# Designing a minibinder against a Thermodesulfobacteriota transporter

The target was a transporter from Thermodesulfobacteriota, possibly just one domain of it.

Target sequence: MNDGKVYKFVEFVGTSKVSWEDAAINAVNTASKKYSDLRVGEIIKQDLTIEAGKVSLFRVRINISYRFHL

Starting binder sequence: MSIDVTWADGRVLVIPPREARRLAAEARRRGVDYPPARNARRPRITLLPDGGYLIIFPEPGRLTVRAHVSESSEYRALLIAALVAEEYEREQ

Structure prediction before any mutation:
């Protein structure tokens, strides 16, 4: 039986000096400080910043689902 | 569709389409709780209850998965990956 679970989404931009994977994990970890029961993070967009001709920061826009409780 | 899984320790598992469908059916019988994404074509991170996660890359004709899970959660990871592969196949 489906018990009527409701999910909401929240969008973050995660960053990392290491990789896009790490940037996504950082966003999830930060989101967990406010939202409980996080389930799925959907990667919307990836980019990076360049400083002095070098990659500086990996960035991901991530849409994270979580179970909604009243 | 086939599923290519790479575990955190570097082991690789290739799941052919027939086996992936069997795992998806098993996941449904077990009631594995996995909310669908809004866009099955996008990469995603799927969290497991024990703090593990899957990074899932939908690719033409296959699903590529990097699994960062405990040994005890490996089978659940495969069940989730199979459900995602089924979802992605429907969106093709």
């Amino acid at each position: 039986m489906n018990d009527g679970k409701v999910y909401k989404f929240v969008e973050f931009v995660g960053t990392s000096k290491v990789s896009w994977e790490d940037a996504a994990i950082n966003a999830v970890n930060t989101a967990s400080k406010k939202y409980s029961d996080l389930r799925v993070g959907e990667i919307i967009k990836q980019d990076l910043t360049i400083e002095a001709g070098k990659v500086s920061l990996f960035r991901v826009r991530i849409n994270i689902s979580y179970r909604f409780h009243l | 569709m086939s599923i290519d899984v790479t575990w955190a320790d570097g082991r690789v598992l290739v799941i052919p389409p027939r086996e992936a469908r069997r795992l998806a059916a098993e996941a449904r019988r077990r009631g594995v709780d996995y909310p669908p994404a809004r866009n099955a074509r996008r990469p995603r991170i799927t969290l497991l209850p024990d703090g593990g996660y899957l990074i899932i890359f939908p690719e033409p004709g296959r699903l590529t998965v990097r699994a960062h899970v405990s040994e005890s959660s490996e089978y659940r990871a495969l069940l989730i990956a199979a459900l995602v592969a089924e979802e992605y196949e429907r969106e093709q």

All structures and binding effects described here came from computation, not from measurement.

## The paired strand and its surroundings

The first candidate made two substitutions in the starting binder, which served as the baseline: P43A and R66Y. Binder P43 had rested against target I43 and shared a backbone hydrogen bond with it, while R66 formed a salt bridge with target E21. Predicted affinity decreased, and no reliable binding pose emerged. Alanine lacks proline's rigidity and tyrosine lacks arginine's charge, so either change could have been responsible.

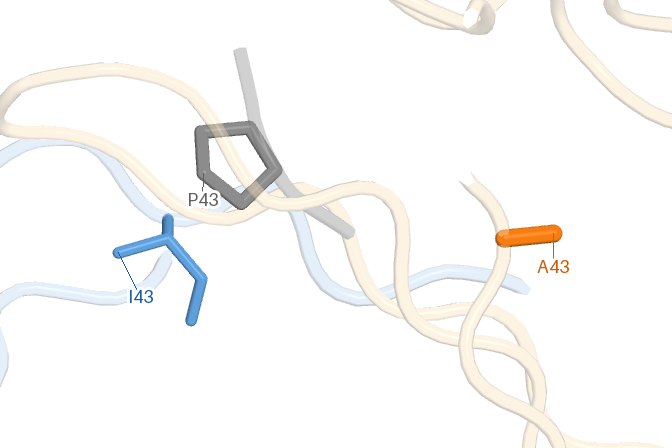
P43A beside target I43, overlaid on the earlier pose, with the old side chain gray, the new one orange and target residues blue. Each close-up shows one of several predicted models, with close polar atoms joined by dashes; a bond that most other predictions lack is treated as absent in the text.

I45K and T46S came next, both in the binder's third strand. I45 had touched target A24 and paired its backbone with target G41, whereas T46 only grazed target R39 and V40. The calculation disfavored this candidate and could not place it with confidence. Lysine may have been a poor fit for the nonpolar surroundings of A24.

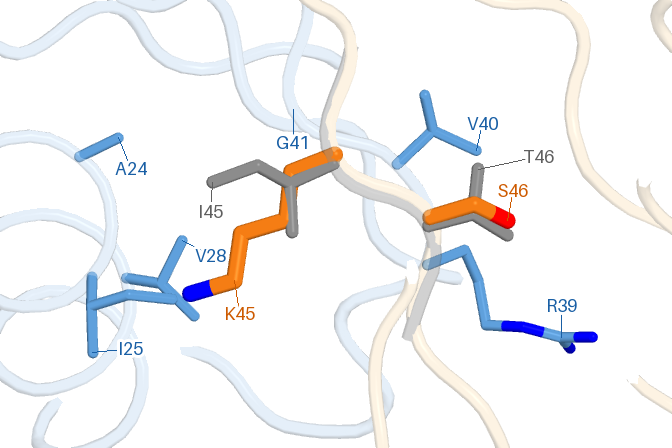
I45K and T46S overlaid on the earlier pose, near target A24, R39, V40 and G41.

D33Q was paired with Y53I. The binder's loop residue D33 had formed salt bridges with target K5 and R39 and a hydrogen bond with target Y7, and Y53 lay against target I25. By the model, this candidate was less likely to bind, and its position was uncertain. It had given up both a complementary negative charge and a broad aromatic surface.

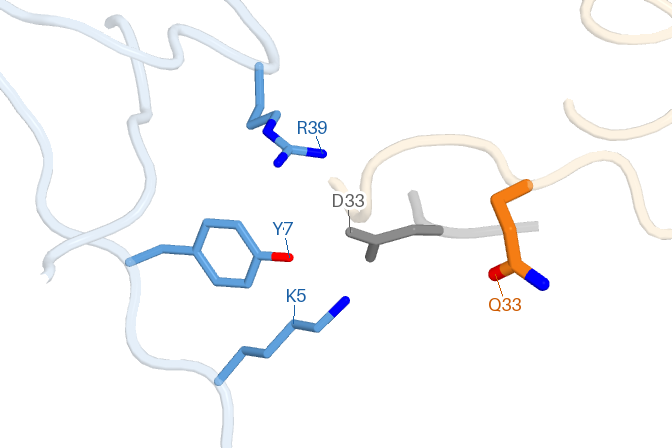
D33Q with target K5, Y7 and R39.

Another candidate combined R38L, R42A and I45T. In the baseline, binder R38 leaned on target F9, R42 lay along target E42 and I44 and formed a salt bridge with E42, and I45 met target A24. Predicted affinity fell, with no dependable pose to inspect. Removing the arginines probably sacrificed packing and charge pairing, though threonine could also have contributed.

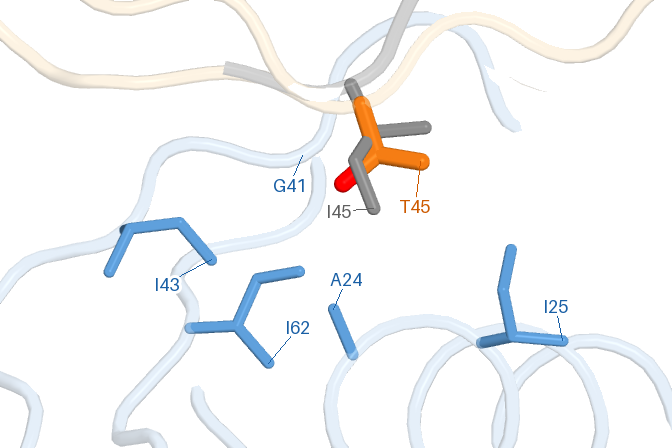
I45T among target A24, I25, G41, I43 and I62.

A37R and I45S changed a binder alanine that just brushed target E42, along with the isoleucine beside target A24. The pair was disfavored by the calculation, which found no convincing docked arrangement. Arginine might in principle pair with E42, but small, polar serine would replace little of isoleucine's hydrophobic surface.

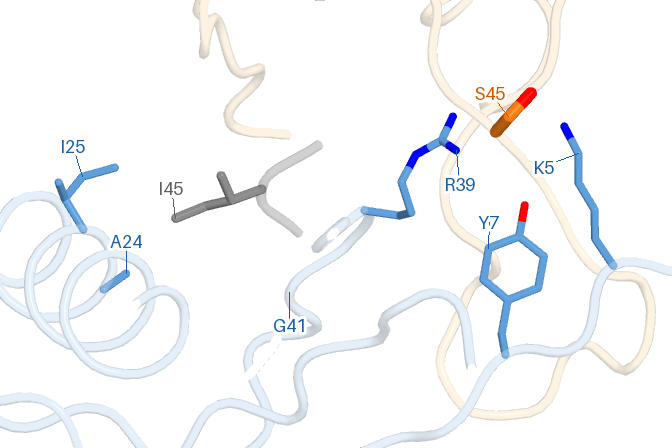
I45S overlaid on the earlier pose, with target A24, I25 and G41.

R38M, R44Q and I45T altered the binder side chains touching target F9, V40 and A24, respectively. Binding became less likely, by the model, and the pose was again unresolved. I45T had now appeared with different companions and a similar result, which made it a suspect without isolating its effect.

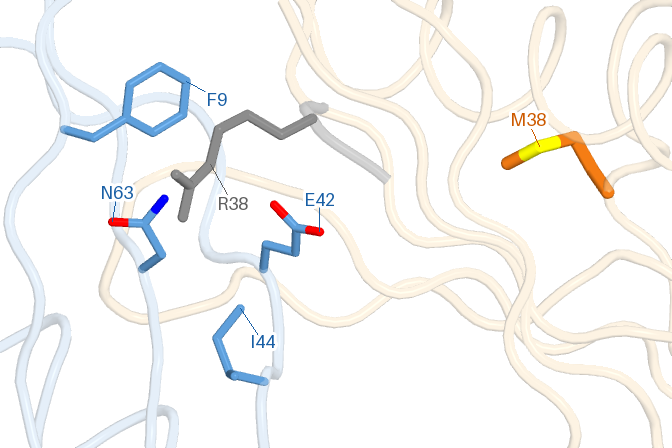
R38M overlaid on the earlier pose, near target F9, E42, I44 and N63.

L47I was tested with R66F. Binder L47 had nestled against target V28, L38 and R39 while hydrogen-bonding to the R39 backbone, and R66 paired with target E21. Predicted affinity decreased, and the complex could not be modelled confidently. Isoleucine branches closer to the backbone than leucine and may have fitted differently, while phenylalanine could not supply the salt bridge.

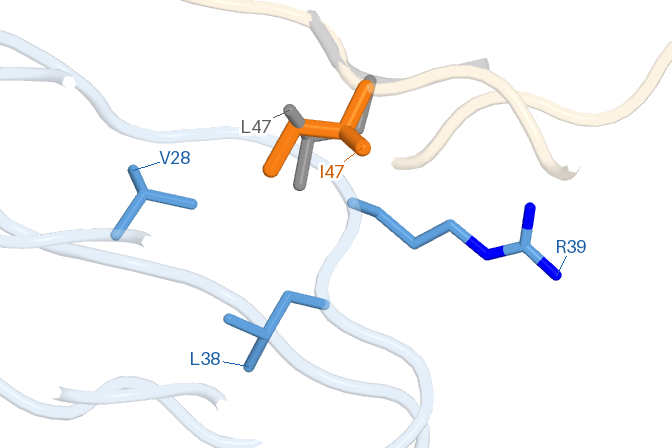
L47I with target V28, L38 and R39.

D33N, I45V and L47F changed the binder's charged contact with target K5 and R39 and its hydrophobic contacts with target A24 and V28. The calculation disfavored the combination and offered no trustworthy pose. Each substitution looked conservative, but together they removed a charge, shortened one side chain and enlarged another.

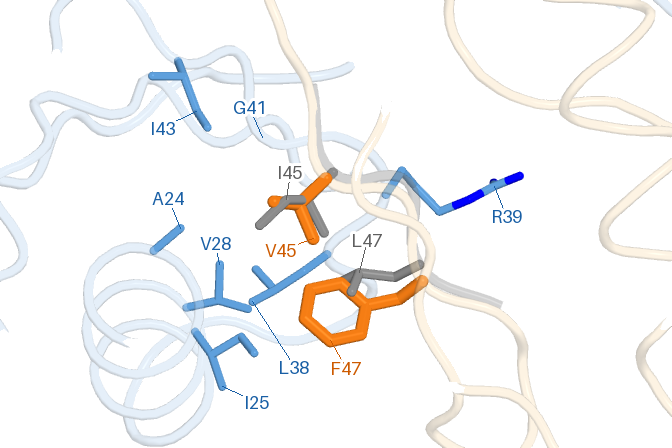
I45V and L47F near target A24, V28, L38 and R39.

Then came N39T and Y53P. Binder N39 had hydrogen-bonded through its backbone to target E42, and Y53 covered target I25. This candidate was less likely to bind, by the model, with no clear placement on the target. Proline lacks a backbone NH and may have disrupted the binder's fourth strand. The baseline was still the starting sequence.

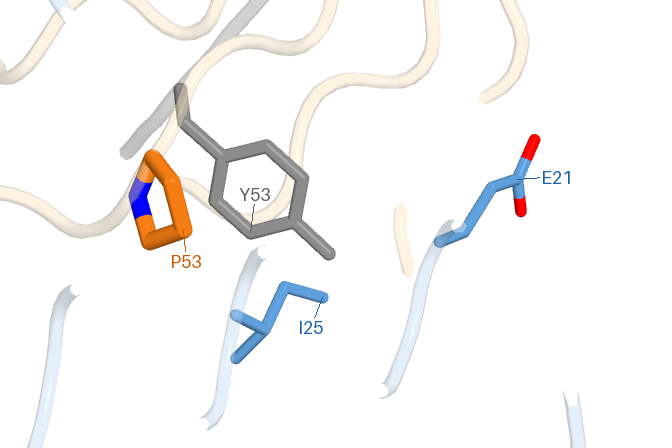
Y53P with target E21 and I25.

## The face of the target helix

I55F, alone, changed a residue in the binder's fourth strand that had touched target E21. Predicted affinity increased, and this candidate became the baseline. F55 reached A24 and I25 as well as E21, although binder H68 lost its hydrogen bond to E21. The ring probably covered the helix's nonpolar surface well enough to outweigh that loss.

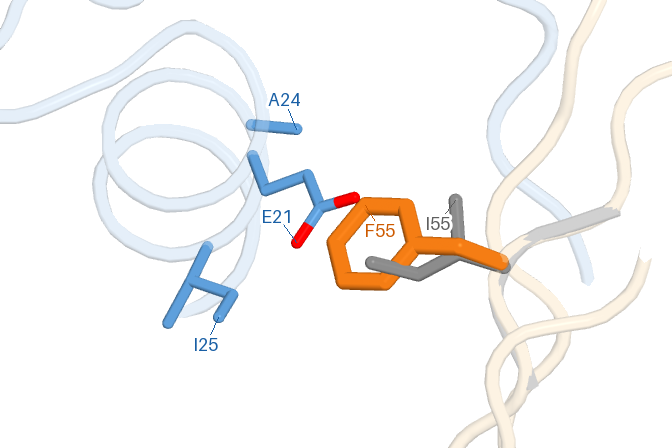
I55F against target E21, A24 and I25.

## The binder loop and the target sheet

V32I and N39F were added to that baseline. Binder V32 had no persistent target contact, and N39 offered its backbone hydrogen bond to target E42. The calculation favored the pair, and both were carried forward. F39 kept the bond and settled against target E42, I44 and N63, while binder R42 gained a hydrogen bond to the target I44 backbone. I32 still made no lasting contact, so aromatic packing was the likelier explanation, though it was not tested separately.

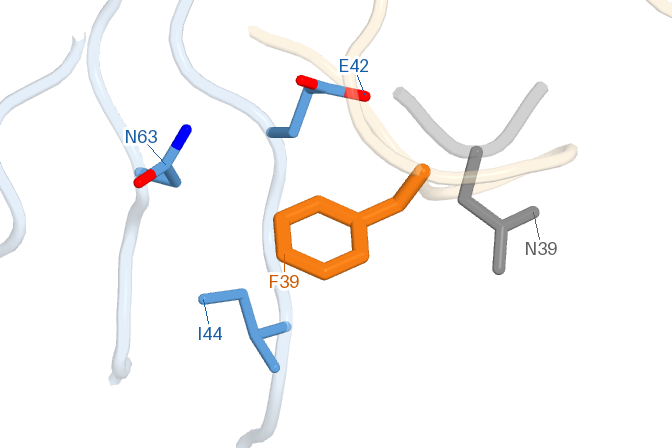
N39F with target E42, I44 and N63.

A37S, F39Y and A40P revised the same loop. Binder A37 had skimmed target E42, F39 lay on target E42, I44 and N63, and A40 had no consistent contact. The candidate was more likely to bind, by the model, and became the baseline. Y39 preserved the ring's contacts, while S37 and P40 only brushed E42. Binder R44 gained packing with E42, but binder R42, I45 and R66 lost packing with target I44, V28 and E21, respectively. These exchanges did not clearly explain the gain; proline may have stiffened the loop.

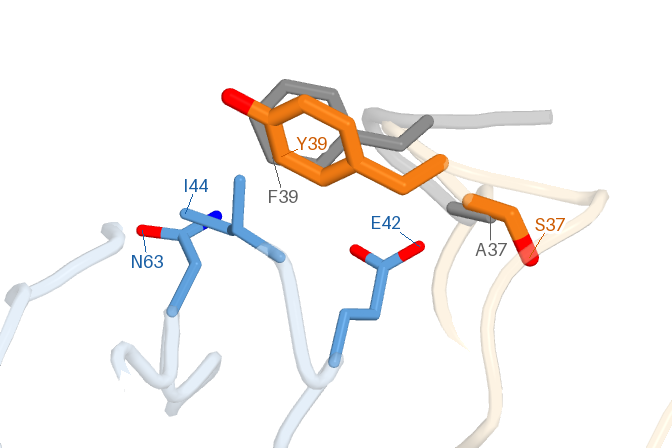
F39Y and A37S near target E42, I44 and N63.

## Side chains across the sheet and helix

R38K, L47F and F55W followed. Binder R38 had touched target F9 and bonded through its backbone to target E42; L47 met target V28, L38 and R39; and F55 covered target E21, A24 and I25. Predicted affinity dropped sharply. K38 retained its contacts, but F47 stopped packing against L38 and R39. W55 hydrogen-bonded to E21 and reached target I43 while leaving I25, which binder Y53 also lost. The larger rings may have spoiled the fit against the helix.

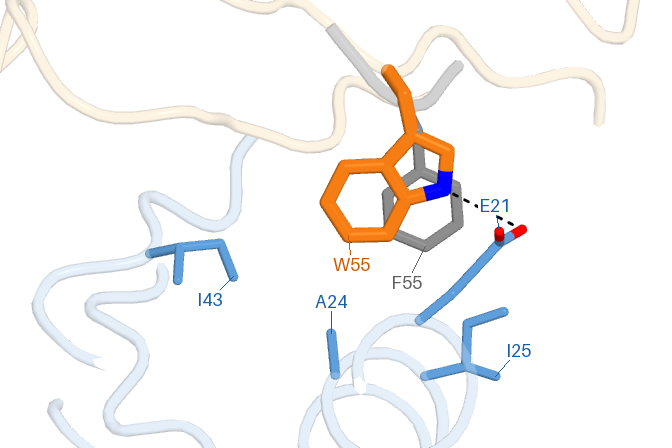
F55W with target E21, A24, I25 and I43.

R38H, R44K and L47M changed the binder residues lying against target F9, against V40 and E42, and against V28, L38 and R39, respectively. The calculation strongly disfavored them. The binder shifted, leaving H38 and M47 without stable contacts, although K44 formed a salt bridge with E42. Binder D33 and F55 also stopped packing against target K5 and A24. The salt bridge apparently could not make up for such widespread losses.

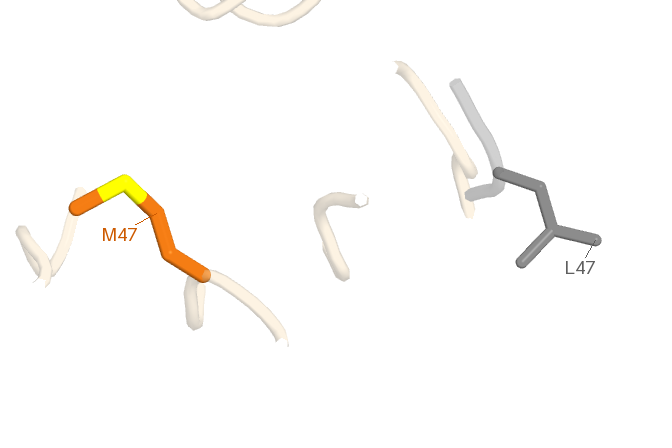
L47M, with the old binder overlaid on the new pose and no target residue near enough to draw.

## Around target Y7, R39 and V40

D33N was now tested alone. In the baseline, binder D33 touched target K5, hydrogen-bonded to Y7 and formed salt bridges with R39 and R67. Predicted affinity decreased. N33 traded all of these for a hydrogen bond to the target M1 backbone, while binder S37 gained one to target E42. Because asparagine is nearly aspartate's size, the result suggested that this basic patch preferred a negative charge.

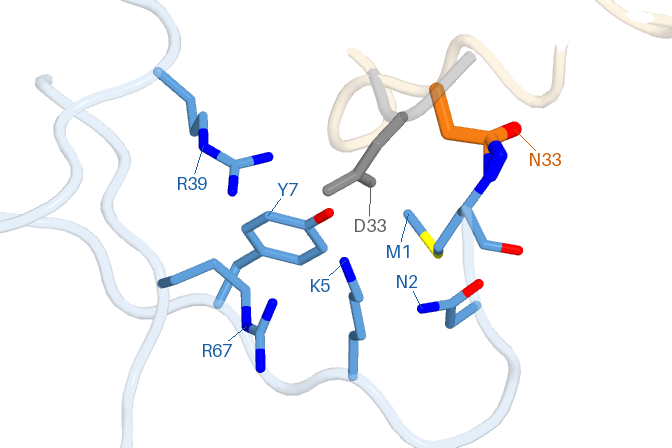
D33N with target M1, K5, Y7, R39 and R67.

P35T replaced the binder proline seated on target Y7, R39 and V40. By the model, the candidate was far less likely to bind. T35 touched the same residues, and binder S37, I45 and R66 even gained contacts, although neighboring Y34 lost its packing on V40. The contacts alone hardly explained so large a drop. Proline's ring may have held the loop in a shape suited to the target.

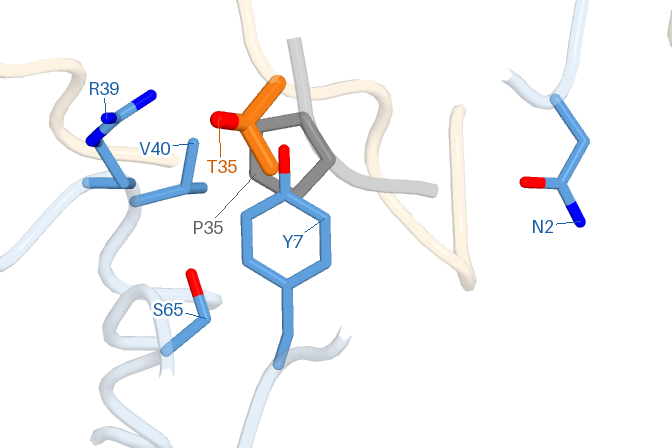
P35T with target Y7, R39 and V40.

T46V came with E87R. Binder T46 had only grazed target R39 and V40, and E87, in the binder's second helix, had no regular target contact. Predicted affinity rose, and both substitutions entered the baseline. V46 now packed against V40, and binder R44 gained a salt bridge with target E42; R87 made no sustained contact. Replacing a hydroxyl with a methyl group plausibly suited nonpolar V40, though an indirect effect of R87 remained possible.

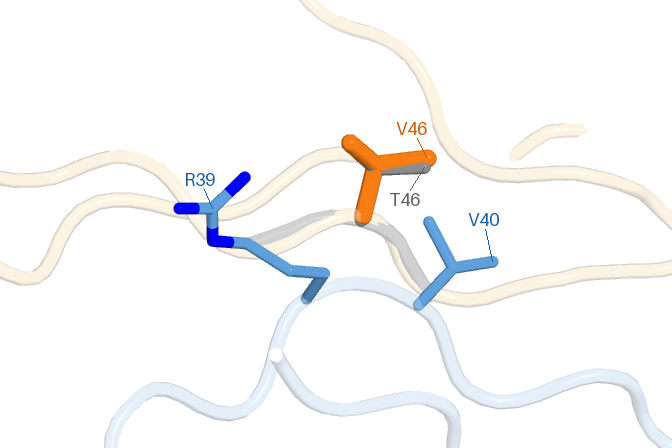
T46V beside target R39 and V40.

D33P, R42Y and Y53G were combined next. Binder D33 had engaged target K5, Y7 and R39, R42 hydrogen-bonded to the backbone of target I43 and I44, and Y53 rested on target I25. The calculation heavily disfavored this candidate and gave no credible pose. Losing the negative charge, the arginine's hydrogen bonds and the aromatic surface could each have contributed.

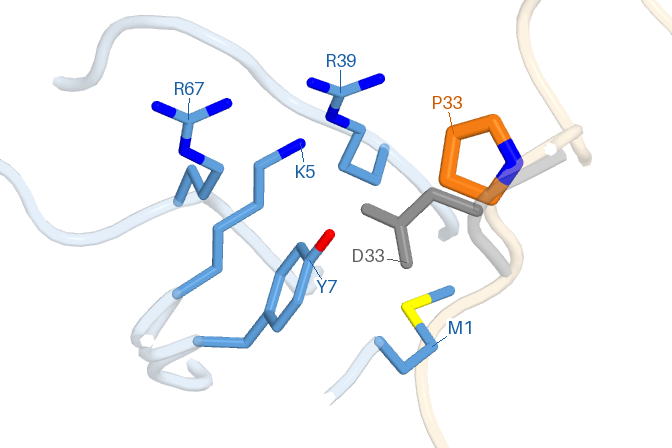
D33P near target K5, Y7, R39 and R67.

## The whole interface

The best design carried V32I, A37S, N39Y, A40P, T46V, I55F and E87R. Its interface was modelled with confidence, and it was far more likely to bind than the starting design, by the model.

Final binder sequence: MSIDVTWADGRVLVIPPREARRLAAEARRRGIDYPPSRYPRRPRIVLLPDGGYLFIFPEPGRLTVRAHVSESSEYRALLIAALVAERYEREQ

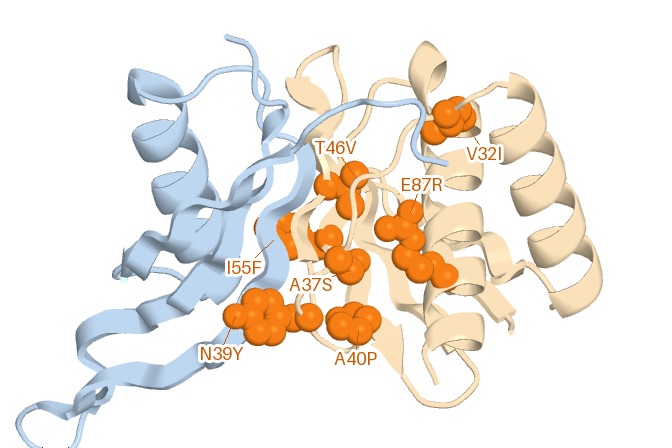
The final complex, with the target pale blue, the binder pale orange and side chains that differ from the start shown as orange spheres.

The predictions favored a binder whose P43, I45 and L47 paired their backbones with target I43, G41 and R39. Beside that pairing, they favored well-fitted hydrophobic side chains: isoleucine at binder position 45, valine at 46 against target V40, and leucine at 47 against target V28 and L38. The target helix suited aromatic residues, with binder Y53 on I25 and F55 across E21, A24 and I25, while binder R66 paired with E21.

In the binder loop, the predictions favored aspartate at 33 for the basic patch around target R39, proline at 35 on target Y7 and V40, and an aromatic ring at 39 over target E42, I44 and N63. Binder arginines 38, 42 and 44 supplied packing on target F9, hydrogen bonds to the target backbone and a salt bridge with target E42, respectively.

The clearest changes to avoid, according to the predictions, were D33N and P35T, each disfavored on its own. Polar or smaller residues at 45, replacements for L47 or Y53, and tryptophan at 55 also appeared only in disfavored candidates, but always alongside other substitutions, so those warnings were less certain.